The target is a bacterial DUF5615 domain-containing protein, and the sequence used here may be a single domain of it.

Target sequence: MKIVLDESVSYGLVEILLRDGHQIVAIANSAASGNADEEVFTRACDSESVLITRDYHLTNPRRYPSEKTGGIIFIRHGNLTSEEEILLVTRFLSTQPHTELRGRLVTLCKDSVRIR

Starting design, a 94-residue minibinder: SGEAIRELKRIDRLLSEVERLYGKDVREMKRVIEEIISRLGKILKNPGVDDVIGSYLVVAVGRLKDARDDPDDREYARVAQEFAREARRRLEAQ

The two are predicted to dock like this:
Amino acid sequence: MKIVLDESVSYGLVEILLRDGHQIVAIANSAASGNADEEVFTRACDSESVLITRDYHLTNPRRYPSEKTGGIIFIRHGNLTSEEEILLVTRFLSTQPHTELRGRLVTLCKDSVRIR
Amino acid sequence: SGEAIRELKRIDRLLSEVERLYGKDVREMKRVIEEIISRLGKILKNPGVDDVIGSYLVVAVGRLKDARDDPDDREYARVAQEFAREARRRLEAQ
Repeated sequence: MKIVLDESVSYGLVEILLRDGHQIVAIANSAASGNADEEVFTRACDSESVLITRDYHLTNPRRYPSEKTGGIIFIRHGNLTSEEEILLVTRFLSTQPHTELRGRLVTLCKDSVRIR
Repeated sequence: SGEAIRELKRIDRLLSEVERLYGKDVREMKRVIEEIISRLGKILKNPGVDDVIGSYLVVAVGRLKDARDDPDDREYARVAQEFAREARRRLEAQ
């Protein structure tokens, strides 16, 4: 699937998703304050990609409506190791058909998943 | 993209030097790693390297930072070399 990742996720997640055959855009450079989130969201909209992020600001439905993207996966956990982050994301993706994510906002927690 | 390819070939030689330095000279190994990170950062800013190909170099940079922080684990730099080679291969195919 097509995936956009921002700077908030670990390099290990980028690596594993590339090895799994996904088309990844990892946005490493931030523009001026506040513009980085808009750039990441716009890229996900333009390519209809799934956006994966740990940045709660990207879950604001007024500014970043997920229905304009391939889906937004928000990883909600302040203390995840990169290994825990990888497990959380890869387990979720292994259980979901790509077409079921389109336009949805998914919140991944250590012990739960919420889909809106 | 010829400039990026030439630079990635240079980086591949530097990564081979990192492999040779493991277990022999940690200070020099880290110095070479820092040089590679700097050079990769410049390639990532080259407009001839698209974001898809650039994502392989993002992984290479991240794994080199891991190698710098854990100099006893040879796998990090080897992964970085693998991803830098894949980025070069994709650039050559364009």

The site on the target spanned a helical face (Tyr11, Val14, Glu15, Leu18 and Arg19), the neighbouring strand from Gln23 to Ala26, loop residue Ala28 and, on another helix, Arg43. The starting binder met it with helices 3 and 4. All the structures here were computed, and every effect on binding reflects a prediction model's judgement of the interface, with nothing measured. Each variant was made from, and compared with, the best design up to that point, which I call the template.

## Variant 1: R63Q

Binder Arg63, on helix 3, formed a salt bridge with target Glu15. With glutamine there, the design was predicted to bind better.

Gln63 hydrogen-bonded to Glu15 and also packed against target Tyr11, while binder Asp66 gained a hydrogen bond and packing with that same tyrosine. The shorter, neutral side chain probably let this part of the helix settle against Tyr11 without abandoning Glu15, which would make the salt bridge worth giving up. This variant became the template.

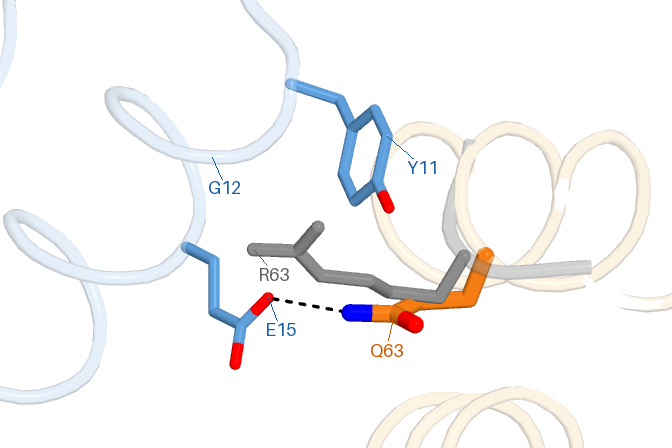
R63Q beside target Tyr11, Gly12 and Glu15, with the old side chain gray, the new one orange and target residues blue, as in all the close-ups. Throughout, dashed lines are the polar contacts of just the one model drawn; a bond that most other predictions lack is treated as absent in the text.

## Variant 2: Y56F and G62N

Both mutations were on helix 3, where Tyr56 rested against target Leu18 and Gly62 only grazed target Tyr11. The pair came out far behind in the prediction and was dropped.

The model could not place the binder reliably, so there were no new contacts to read. Asparagine may have crowded Tyr11, but the loss of the hydroxyl at position 56 could also have contributed.

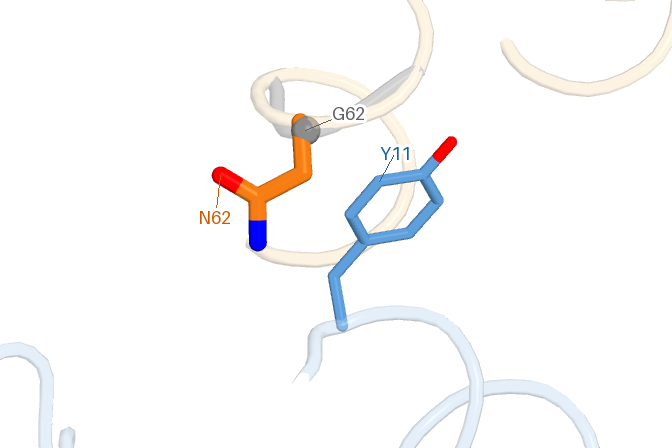
G62N near target Tyr11, with the variant laid onto the template's pose.

## Variant 3: D51F and Y56F

Binder Asp51, on helix 3, lay against target Val25 and Arg43 and made a salt bridge with the arginine. Its mutation was paired with Y56F, at the Leu18 contact. Predicted binding was greatly reduced.

Again no dependable complex emerged. Phenylalanine at 51 cannot pair with Arg43 as a carboxylate does and needs much more room, which is a plausible cause, though the two mutations were not separated.

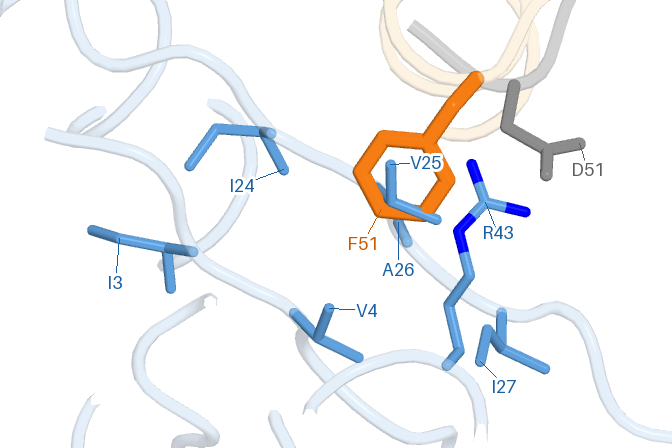
D51F overlaid on the template's pose, near target residues including Val25, Ala26 and Arg43.

## Variant 4: I37L and V52E

Ile37, on binder helix 2, had no lasting contact with the target, while Val52 on helix 3 packed against target Gln23. Together the mutations were expected to help, and both entered the template.

Leu37 also stayed off the interface, and Glu52 merely brushed target Gln23, Ile24 and Val25. These contacts do not explain the gain, and neither mutation can be credited alone.

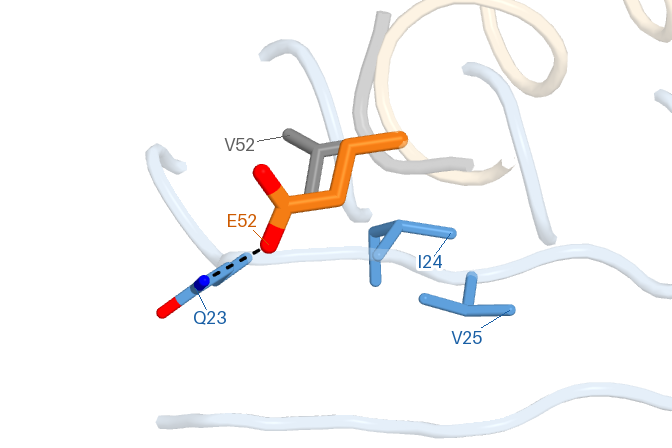
V52E alongside target Gln23, Ile24 and Val25.

## Variant 5: D51E

This mutation lengthened the binder acid that touched target Val25 and paired with Arg43. Predicted binding was essentially unchanged, so the template kept Asp51.

Glu51 preserved both the packing and the salt bridge. The long, flexible arginine could presumably meet a carboxylate at either reach.

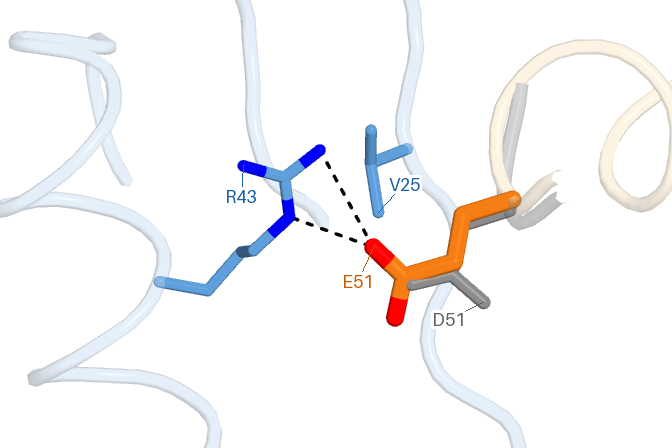
D51E with target Val25 and Arg43.

## Variant 6: E52I

Binder Glu52, in only glancing contact with the target strand from Gln23 to Val25, was replaced by isoleucine. The predicted effect was neutral, and the glutamate stayed.

Ile52 packed against Gln23, as the original valine had. Since an acid and a branched hydrocarbon fared alike, this position seemed to ask for no particular chemistry.

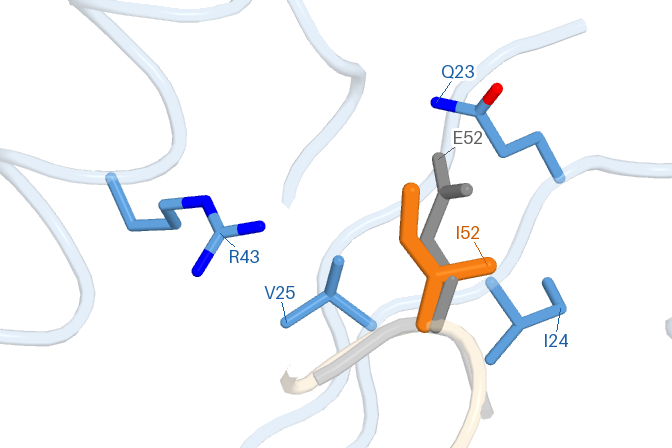
E52I with target Gln23, Ile24, Val25 and Arg43.

## Variant 7: S55L and E82Y

Binder Ser55, on helix 3, packed against target Ile24 and hydrogen-bonded to the backbone of Ile24 and Ala26. Glu82, on helix 4, formed a salt bridge with target Arg19. This variant was predicted to bind far worse.

Its placement on the target was uncertain. A serine hydroxyl can satisfy exposed backbone groups along a strand, whereas leucine adds bulk and cannot hydrogen-bond through its side chain. Tyrosine at 82 also removed the charge facing Arg19, so either loss could have been responsible.

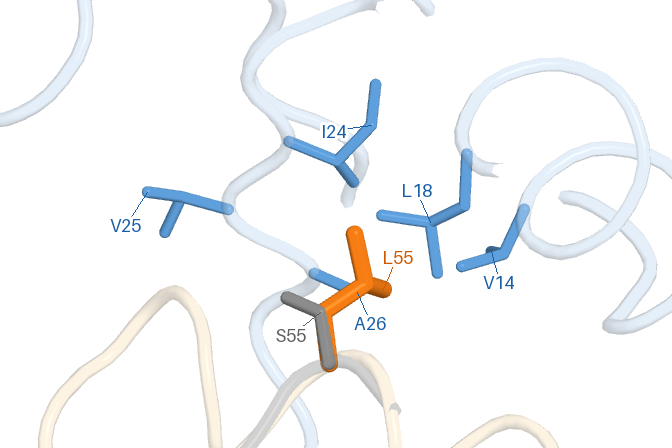
S55L laid onto the template's pose, among target Val14, Leu18, Ile24, Val25 and Ala26.

## Variant 8: L44F and K45P

Neither Leu44 nor Lys45, on binder helix 2, touched the target consistently. The variant came out level in the prediction and was not carried forward.

Phe44 reached target Ala28, and Pro45 skimmed Asn29. Contact with this outlying loop may have been worth little, or proline, which tends to disturb helices, may have cancelled a benefit.

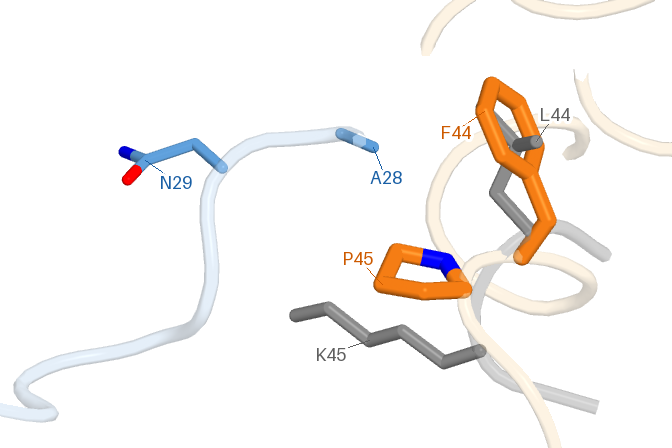
L44F and K45P next to target Ala28 and Asn29.

## Variant 9: D51W

Here tryptophan alone replaced binder Asp51, the partner of target Val25 and Arg43. The mutation was expected to hurt.

Trp51 packed against target Ala26 and Ile27, and the salt bridge was gone. Binder Ser55 lost its hydrogen bonds to the backbone of Ile24 and Ala26 and now touched Leu18, while binder Val58 picked up Ile27. The large ring apparently shifted the helix along the site, and the extra nonpolar contact did not seem to repay the lost polar pairing.

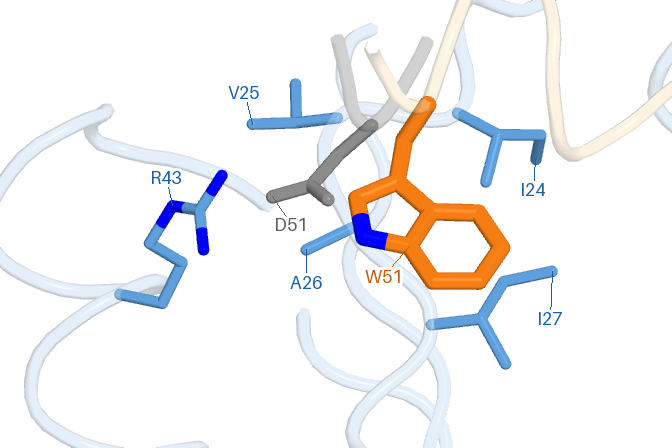
D51W beside the target stretch from Ile24 to Ile27 and Arg43.

## Variant 10: D66Y

Binder Asp66, on helix 3, both hydrogen-bonded to target Tyr11 and packed against it. The predicted effect of tyrosine was strongly negative.

The model found no convincing way to dock this variant. A second aromatic ring might look like a natural partner for Tyr11, but it probably could not reproduce the short carboxylate's hydrogen bond in the available space.

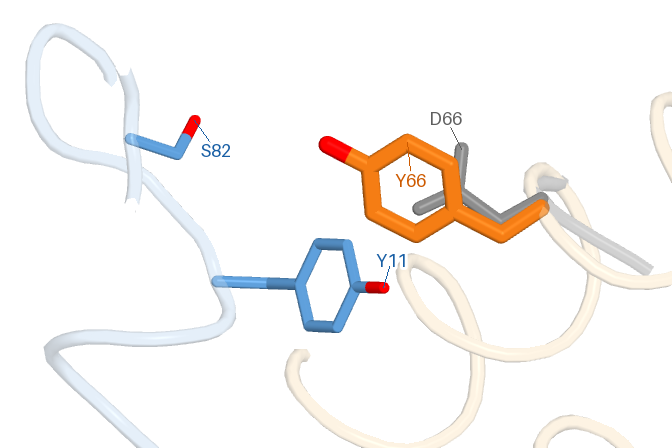
D66Y superimposed on the template's pose, with target Tyr11 and Ser82.

## Variant 11: V59Y

Val59, on binder helix 3, sat against Val14 and Glu15 on the target helix. With tyrosine in its place, the design fell far behind in the prediction.

No trustworthy binding mode remained. Valine likely filled a shallow space between the helices, where a long aromatic side chain would push them apart.

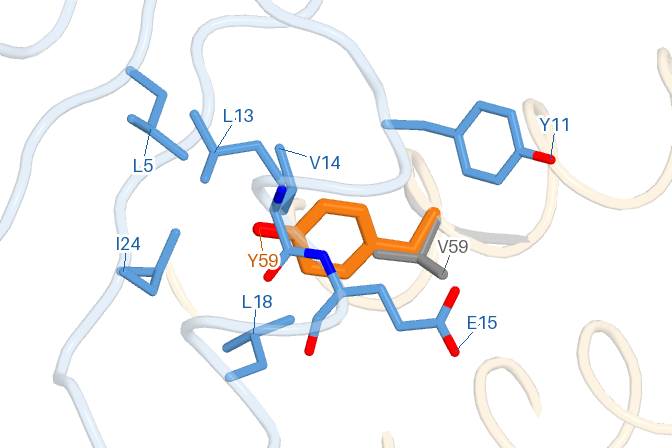
V59Y laid onto the template's pose, with surrounding target residues including Val14, Glu15 and Leu18.

## Variant 12: G62Y

Binder Gly62 made only the lightest contact with target Tyr11. Giving it a tyrosine side chain was predicted to make binding much worse.

Tyr62 did pack against Tyr11, but binder Gln63 lost its own packing on that ring. The glycine may have been providing clearance for Tyr11, so that filling the apparent gap disturbed a better arrangement.

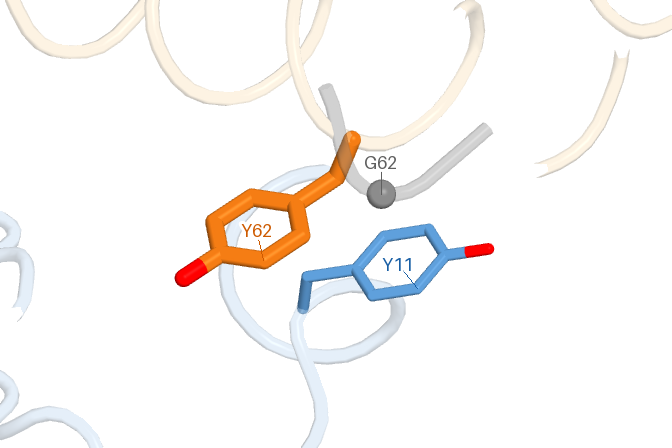
G62Y with target Tyr11.

## Variant 13: G62V

Valine, a much smaller addition, was tried at the same glycine beside target Tyr11. It too was expected to hurt badly.

This time the complex could not be modelled with any certainty. With asparagine (in a double mutant), tyrosine and valine all faring poorly, the simplest inference was that position 62 had very little room for a side chain.

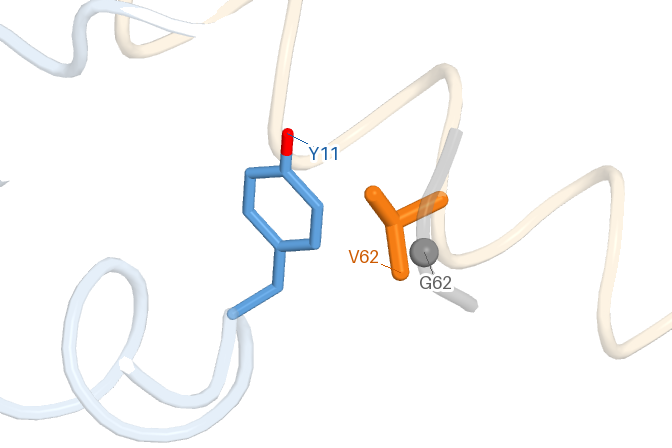
G62V with target Tyr11.

## Variant 14: V59F

Phenylalanine replaced binder Val59 at its contact with target Val14 and Glu15. Predicted binding dropped sharply.

As with tyrosine, the binder had no well-defined position on the target. Because phenylalanine lacks the hydroxyl, the shared problem was more likely the size of the ring than its polarity.

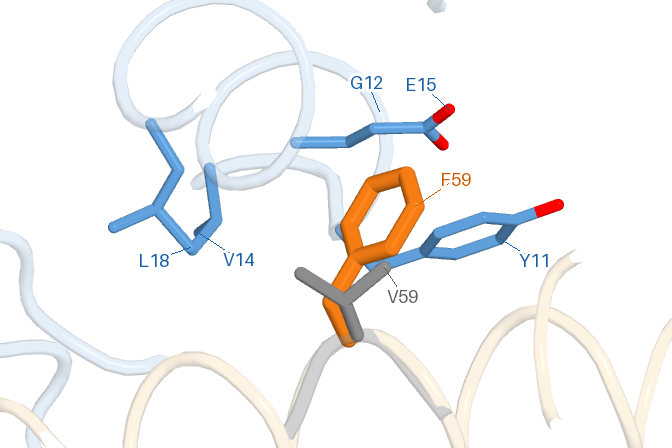
V59F overlaid on the template's pose, near target Tyr11, Gly12, Val14, Glu15 and Leu18.

## Variant 15: L44S and Y76R

Binder Leu44 on helix 2 had no regular contact with the target, and Tyr76 on helix 4 just reached target Tyr11. This pair came out ahead in the prediction and became the template.

Ser44 stayed clear of the target, while Arg76 hydrogen-bonded to Tyr11. A long, flexible donor could plausibly reach the tyrosine where a rigid ring could not. That made Arg76 the more obvious explanation, although a contribution from Ser44 was not excluded.

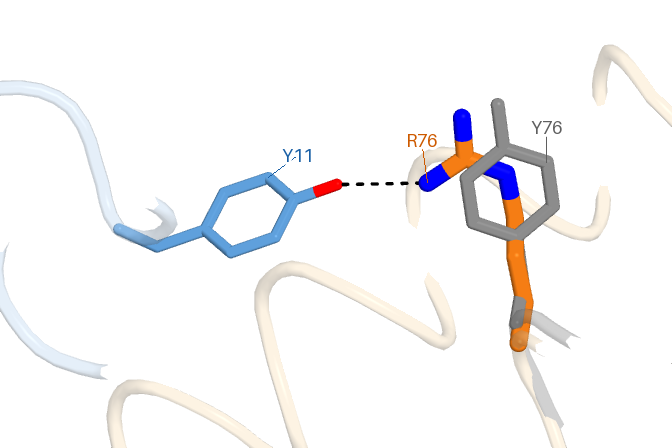
Y76R with target Tyr11.

## Variant 16: Y56F and R76G

These mutations altered binder Tyr56, lying against target Leu18, and Arg76, hydrogen-bonded to target Tyr11. Predicted binding was reduced.

Phe56 kept the Leu18 contact, but Gly76 no longer engaged the target. The lost hydrogen bond, along with glycine's tendency to loosen a helix, could account for the result. Still, every variant carrying Y56F fell behind and it was never tried alone, so it could not be assumed harmless.

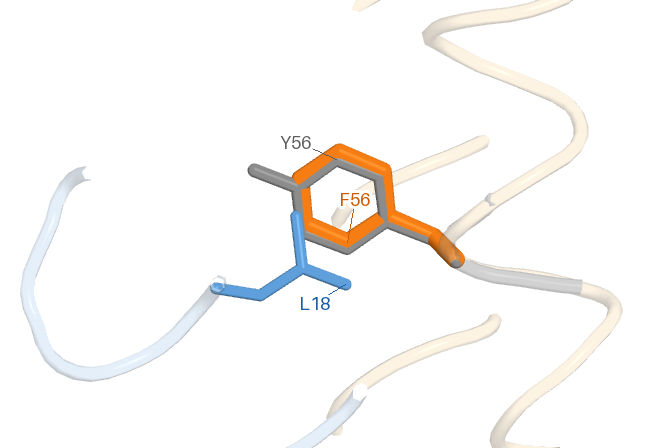
Y56F against target Leu18.

## Variant 17: E52Q and E82R

In the current template, binder Glu52 packed against target Gln23, and Glu82 held its salt bridge with target Arg19. The variant was predicted to bind worse.

Gln52 gained a hydrogen bond to the backbone of target Ile24. Arg82, however, put a positive charge close to Arg19, and neighbouring binder Phe83 lost its packing on that arginine. Repulsion was the likelier cause, given how tolerant position 52 had been, though neither mutation was isolated.

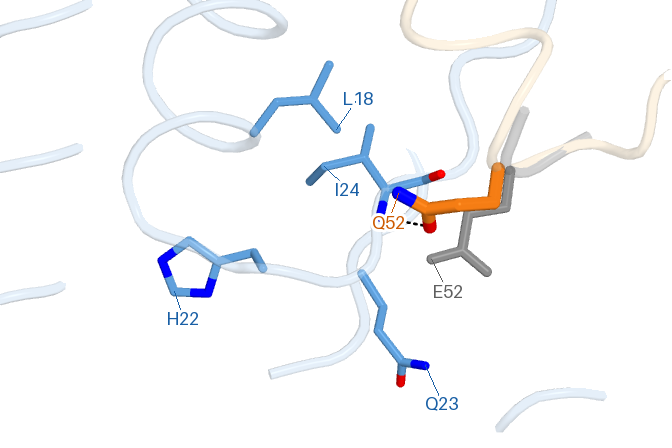
E52Q near target Leu18, His22, Gln23 and Ile24.

## Variant 18: D66E

Binder Asp66, which packed on and hydrogen-bonded to target Tyr11, was lengthened by one methylene. The predicted effect was negative.

Glu66 still lay against the ring but lost the hydrogen bond. The same swap had been neutral at position 51, so the geometry here seemed stricter, perhaps because a tyrosine cannot adjust as freely as an arginine.

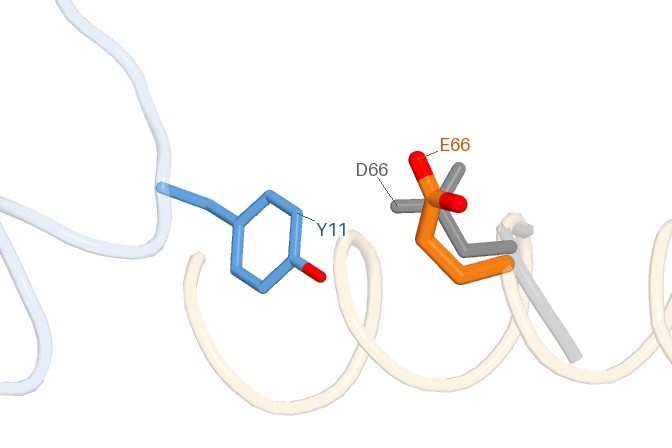
D66E with target Tyr11.

## Variant 19: Y56L and F83R

Binder Tyr56 on helix 3 and Phe83 on helix 4 both covered target Leu18, and Phe83 also lay against Glu15 and Arg19. Replacing them together was expected to hurt a great deal.

The model no longer settled on a credible complex. The mutations stripped both aromatic rings from Leu18 and introduced a positive charge near Arg19, and either could have undermined this patch.

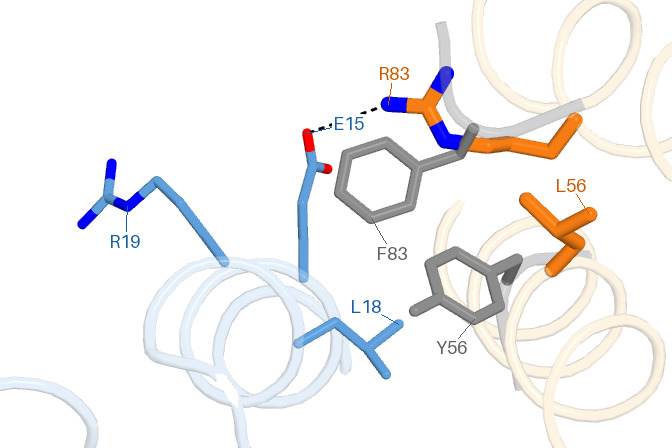
Y56L and F83R with target Glu15, Leu18 and Arg19.

## The resulting design

The best design overall was variant 15, carrying I37L, L44S, V52E, R63Q and Y76R. It was predicted to bind far better than the starting design, and its interface was modelled with confidence.

Final sequence: SGEAIRELKRIDRLLSEVERLYGKDVREMKRVIEEILSRLGKISKNPGVDDEIGSYLVVAVGQLKDARDDPDDRERARVAQEFAREARRRLEAQ

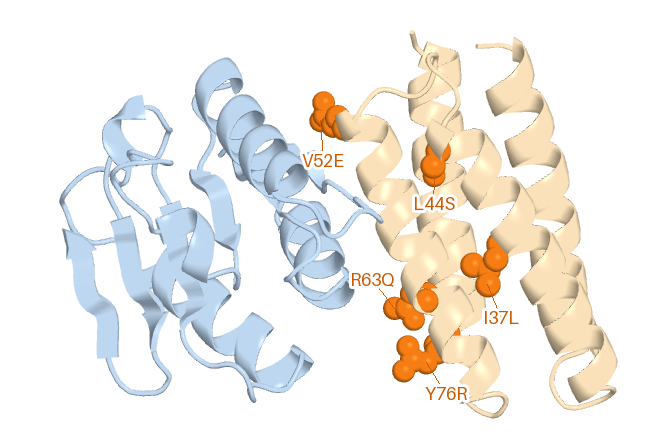
The whole final complex, with the target pale blue, the binder pale orange and the side chains that differ from the start shown as orange spheres.

## What this target wants from a binder

The predictions favored a close-fitting helix 3, supported by helix 4. Around target Tyr11, they preferred polar binder side chains of the right reach: Gln63, which also hydrogen-bonded to Glu15, Asp66 rather than glutamate or tyrosine, and probably Arg76. Gly62 was best left without a side chain.

In the middle of the site, the favored design kept compact Val59 against target Val14 and Glu15, Val58 against Ala26, and the rings of Tyr56 and Phe83 over Leu18. Ser55 supplied a small hydroxyl for the strand backbone. At the edges, acids faced the target's arginines, with aspartate or glutamate at binder position 51 for Arg43 and Glu82 for Arg19. The evidence for positions 55, 56, 76, 82 and 83 came from paired mutations, and Val58 was never varied. Position 52 looked permissive, and reaching toward the Ala28 loop brought no predicted gain.

The predictions argued against aromatic rings at binder positions 51, 59, 62 and 66, against even a valine at 62, and probably against positive charge near target Arg19. Above all, they disfavored adding bulk at the expense of an existing hydrogen bond or salt bridge.